The target is an ABM domain-containing protein from Actinomycetes.

Target sequence: MIRIRGELVCADAAESDAVDHHLPEHAERTRAEPGCLAFEVVPTADPLVWRVDELFRDDDAVGAHRERMDGSAWARATAGIERRYAQVVTEAETG

Starting minibinder sequence: GADVPPGAWLRTTVEFRYERYRDADGNLPERPPIRVTADVPAALLDEFQDVVLEVNESGDPDRPEIPVIEVTEDGIRARIER

All structures and effects on binding described here are computed predictions, not measurements.

## Step 1: T12N

Q: Will the target be bound less tightly after T12N?

A: Yes, less tightly, according to the prediction. Thr12, in the binder's first strand, only grazes target Thr90, Glu91 and Ala92, and the variant has no reliable pose. Asparagine may suit a strand less well than the beta-branched threonine.

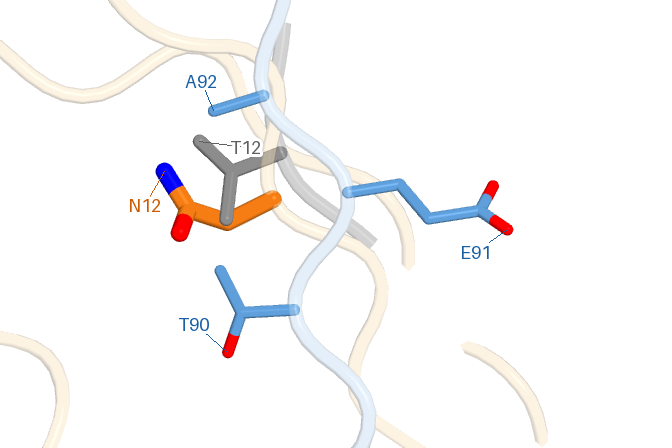
T12N, with the old side chain gray, the new one orange, and target Thr90, Glu91 and Ala92 blue. Only one of the repeated predictions is pictured each time, with dashes for its possible hydrogen bonds; the description keeps to bonds found in a majority of the models.

## Step 2: R11Y

Q: Is R11Y neutral as far as binding goes?

A: No, it is predicted to be detrimental. Binder Arg11, in the first strand, makes a backbone hydrogen bond with target Glu93. With tyrosine the binder cannot be placed confidently, perhaps because a positive charge suits this acidic stretch of the target.

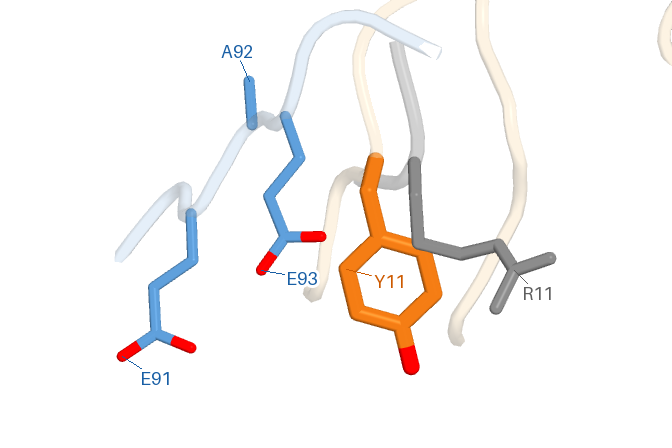
R11Y beside target Glu91, Ala92 and Glu93.

## Step 3: R11V and R17S

Q: Does the version with R11V and R17S bind better than the current lead?

A: No, it is modelled as a poorer binder, so the starting design remains the current lead. Binder Arg11 bonds to target Glu93, while Arg17, further along the same binder strand, brushes target Tyr85 through Gln87. The variant's pose is uncertain, and neither edit can be singled out.

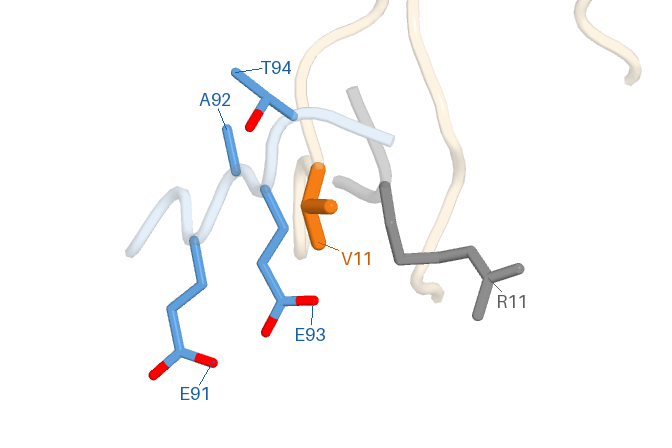
R11V beside target Glu91 through Thr94.

## Step 4: Y18F and D39R

Q: What is the expected binding outcome of Y18F with D39R?

A: Probably improved binding, and both edits enter the current lead. In the binder's second strand, Asp39 has no steady partner, whereas Arg39 packs against target Glu93 and forms a salt bridge. Binder position 18 loses its hydroxyl and trades a light touch on target Tyr85 for one on Arg83.

The pose also shifts: binder Arg11, Thr13 and Glu15 now pair backbones with target Glu91, Val89 and Gln87, respectively. The charge reversal is a plausible cause of the gain, but neither edit is tested alone.

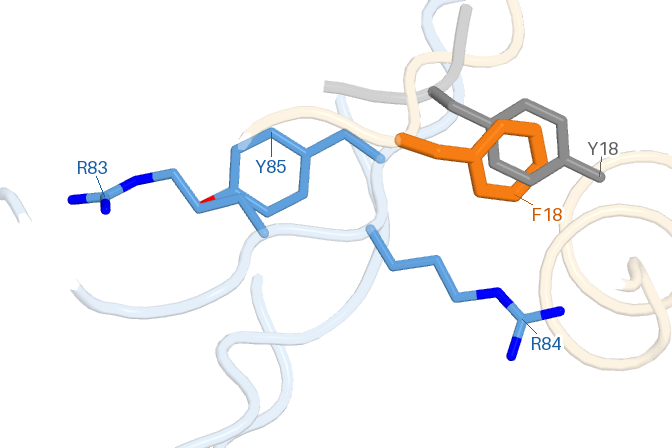
Y18F beside target Arg83, Arg84 and Tyr85.

## Step 5: Y21R and R22N

Q: Which way does affinity move with Y21R and R22N?

A: Predicted affinity stays put, and these loop edits are not kept. Binder Tyr21 rests against target Glu82 and Arg84, while Arg21 reaches target Ala11, Glu15 and the Gly80 backbone. Binder Asn22 loses Arg22's salt bridge to target Glu15, but the new arginine takes it over, which may compensate.

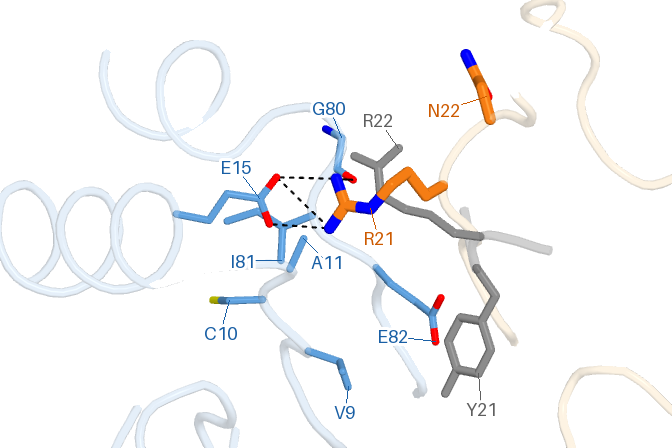
Y21R and R22N near target Ala11, Glu15, Gly80 and Glu82.

## Step 6: F16I

Q: If you tried F16I, what would you anticipate for binding?

A: A decline is predicted. Phe16, in the binder's first strand, lies against target Ala86, and isoleucine yields no dependable pose. The broad ring may cover that small residue better than a shorter, branched side chain can.

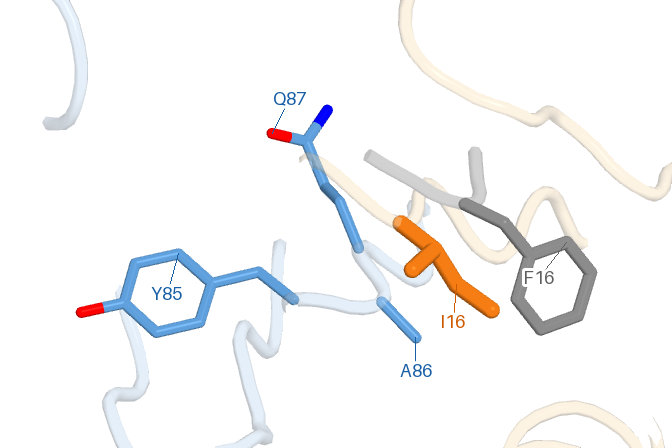
F16I beside target Tyr85, Ala86 and Gln87.

## Step 7: D50Q

Q: Will D50Q loosen the binder's hold on the target?

A: No, modelled binding is about equally tight, and the current lead stands. Asp50, in the binder's helix, forms a salt bridge with target Arg5, which glutamine only skims. The bridge seems dispensable, or is offset by new packing between binder Gln49 and target Val88.

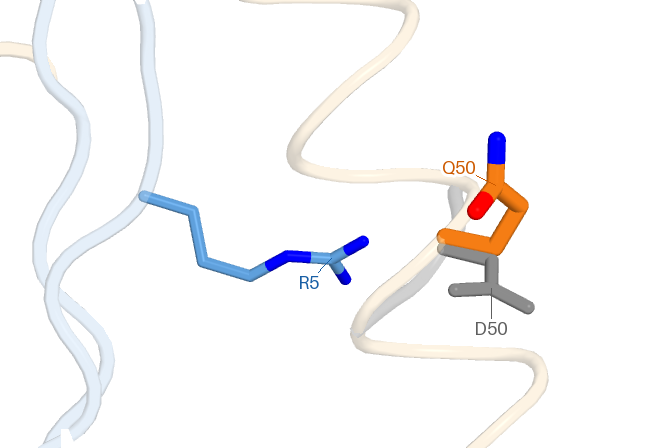
D50Q beside target Arg5.

## Step 8: E19T

Q: Is E19T a neutral edit for binding?

A: Yes, it is computed to be neutral, and is not kept. Glu19, in the binder's first strand, has only glancing contact with target Glu82 and Arg83. Threonine makes no lasting contact, so apparently little is lost.

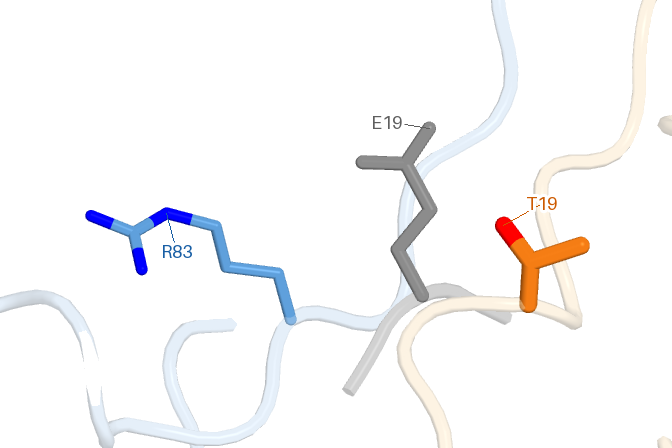
E19T beside target Arg83.

## Step 9: L53V

Q: Is the L53V version a better binder than the current lead?

A: No, it is predicted to be poorer. Leu53, in the binder's helix, leans on target Arg5, and the variant cannot be placed reliably. Valine has less reach and favors helices less, and either could matter.

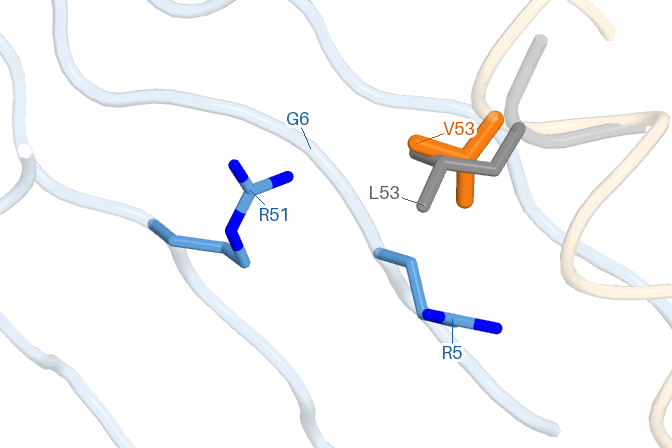
L53V near target Arg5, Gly6 and Arg51.

## Step 10: R22H

Q: What binding outcome is expected from R22H?

A: Probably diminished binding, by the prediction. Binder Arg22 forms a salt bridge from its loop to target Glu15, while histidine finds no steady partner. Unlike in step 5, no neighbor takes over the bridge, which may explain the difference.

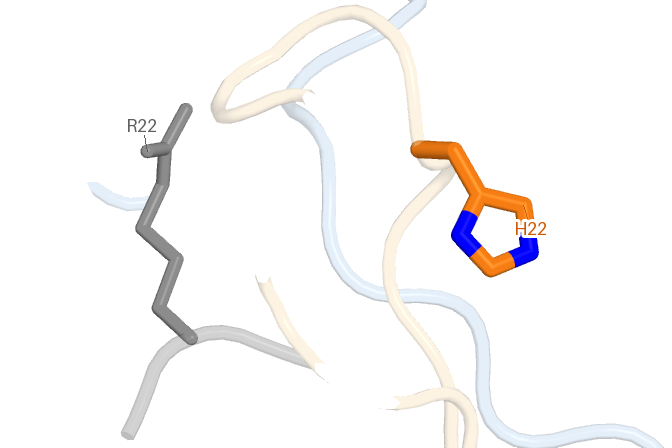
R22H, with no target residue close enough to be drawn.

## Step 11: R20H

Q: In which direction does R20H move affinity?

A: Predicted affinity moves upward, and His20 joins the current lead. In the binder's loop, Arg20 hydrogen-bonds to the backbone of target Ala79, whereas histidine merely brushes target Glu82 and Arg83. These local contacts do not explain the gain. Removing a positive charge near target Arg83 may help, as may a new salt bridge between binder Arg11 and target Glu93.

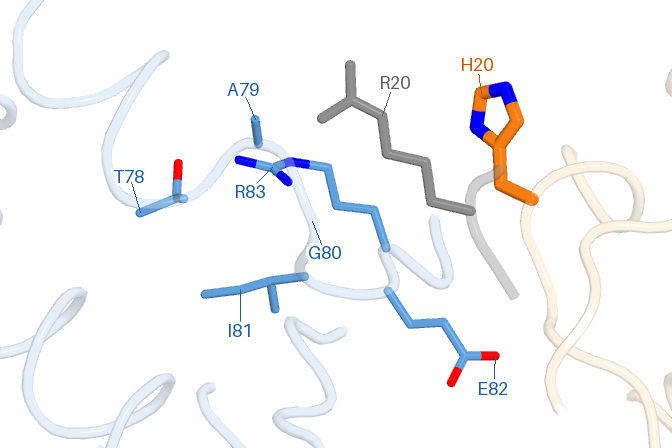
R20H beside target Thr78 through Arg83.

## Step 12: R22H and D50E

Q: What would you anticipate from R22H together with D50E?

A: A large decline in computed binding. In the current lead, binder Arg22 packs against and hydrogen-bonds with target Glu82, and binder Asp50 pairs with target Arg5. The variant has no trustworthy pose. R22H is unfavorable alone in step 10, but the effect of the longer acid at position 50 is not isolated.

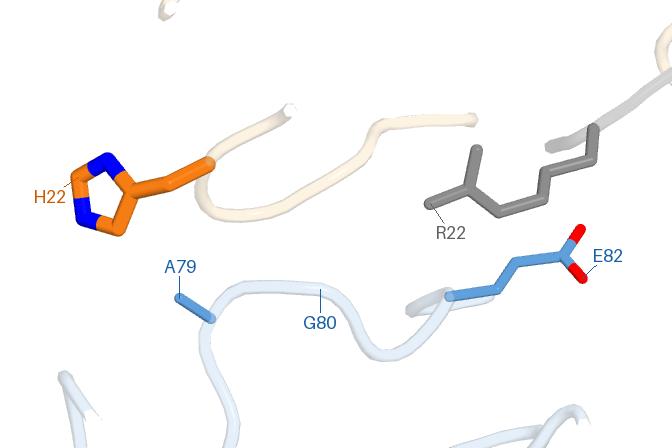
R22H near target Ala79, Gly80 and Glu82.

## Step 13: T13K and L45Q

Q: Will the target be held less tightly after T13K and L45Q?

A: Yes, far less tightly in the prediction. Binder Thr13 pairs backbones with target Val89, and Leu45, in the binder's helix, sits against target Thr90. No convincing pose emerges for the variant. Losing a strand-favoring residue, a hydrophobic contact or both could be responsible.

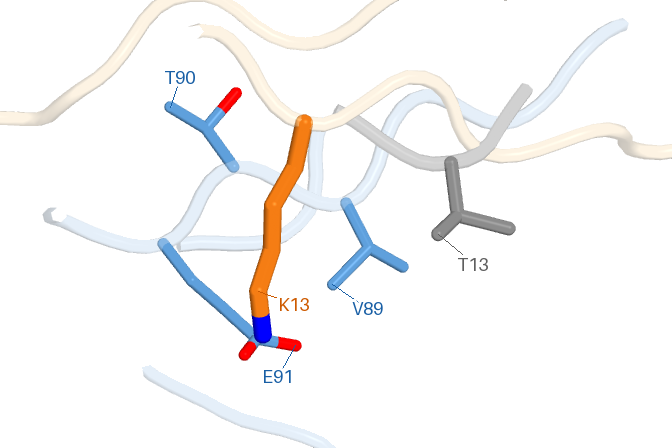
T13K beside target Val89, Thr90 and Glu91.

## Step 14: R17M and Q49T

Q: Is the combination of R17M and Q49T neutral for binding?

A: No, it is predicted to be strongly detrimental. Binder Met17 keeps the backbone bond to target Tyr85 and packs against Tyr85 and Ala86, but loses arginine's hydrogen bond to target Gln87. In the binder's helix, Thr49 exchanges glutamine's hydrogen bond to target Arg3 for packing with target Arg5 and Val88.

Binder Arg11 also loses its salt bridge. The lost polar contacts may outweigh both the added packing and the relief of repulsion between binder Arg17 and target Arg66, though each edit's share is unknown.

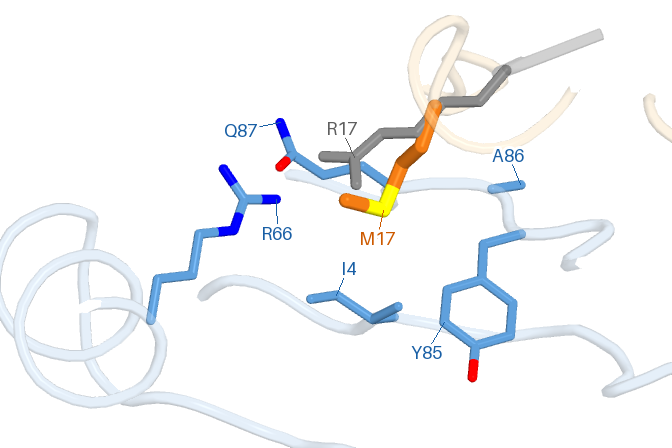
R17M near target Arg66, Tyr85, Ala86 and Gln87.

## Step 15: G59L

Q: Does the G59L version bind better than the current lead?

A: Yes, it is modelled as a far better binder and becomes the current lead. Gly59, in a binder loop, has no stable contact, while Leu59 makes a backbone hydrogen bond to target Arg84. Binder Phe18 also gains packing with that arginine, and binder Glu19 pairs backbones with target Arg83. Since leucine's new bond uses its backbone, it may act by restraining a flexible loop.

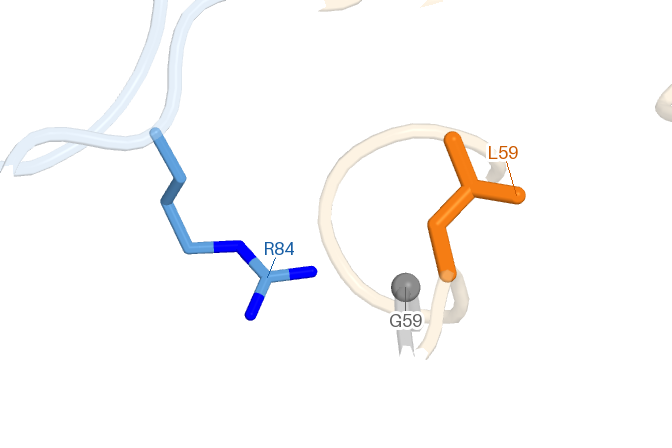
G59L beside target Arg84.

## Step 16: V14I

Q: What is the expected effect of V14I on binding?

A: Probably unchanged binding, so the edit is not kept. In the binder's first strand, both valine and isoleucine nestle against target Val88, and the extra carbon seems to add little.

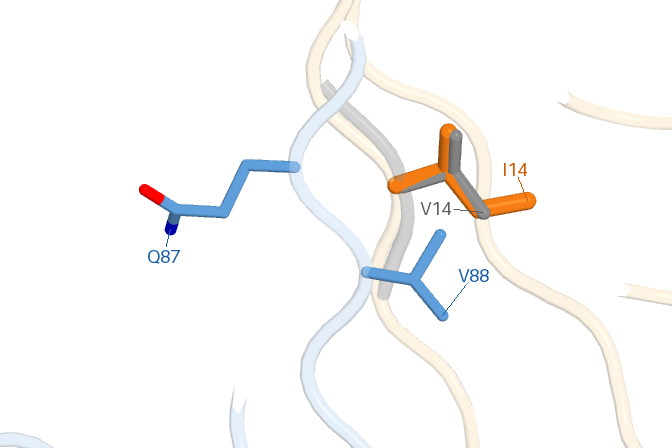
V14I beside target Gln87 and Val88.

## What this target wants

The best design carries Y18F, R20H, D39R and G59L, and is predicted to bind far better than the start.

Final sequence: GADVPPGAWLRTTVEFRFEHYRDADGNLPERPPIRVTARVPAALLDEFQDVVLEVNESLDPDRPEIPVIEVTEDGIRARIER

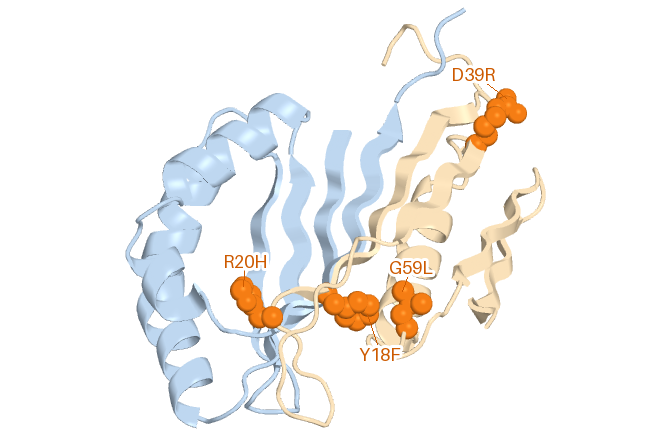
The final complex, with the target pale blue, the binder pale orange and the side chains that differ from the start as orange spheres.

The predictions favor a binder strand paired along the target's strand from Arg83 to Glu91, through the backbones of binder positions 11, 13, 15, 17 and 19. Within that binder strand, they favor arginine at 11 near the target's glutamates, threonine at 12, valine or isoleucine at 14 against target Val88, and phenylalanine at 16 over target Ala86.

Elsewhere in the binder, they favor leucine at 53 against target Arg5, histidine over arginine at 20, and especially leucine over glycine at 59, beside target Arg84. Binder Phe18 and Arg39 are favored as a pair, with the arginine meeting target Glu93. Binder positions 19 and 50 tolerate losing their charge, at least in the designs tested.

The predictions argue against asparagine at binder position 12, tyrosine at 11, smaller branched side chains at 16 or 53, and histidine at 22. They strongly disfavor T13K with L45Q, and R17M with Q49T, even though the latter pair adds packing.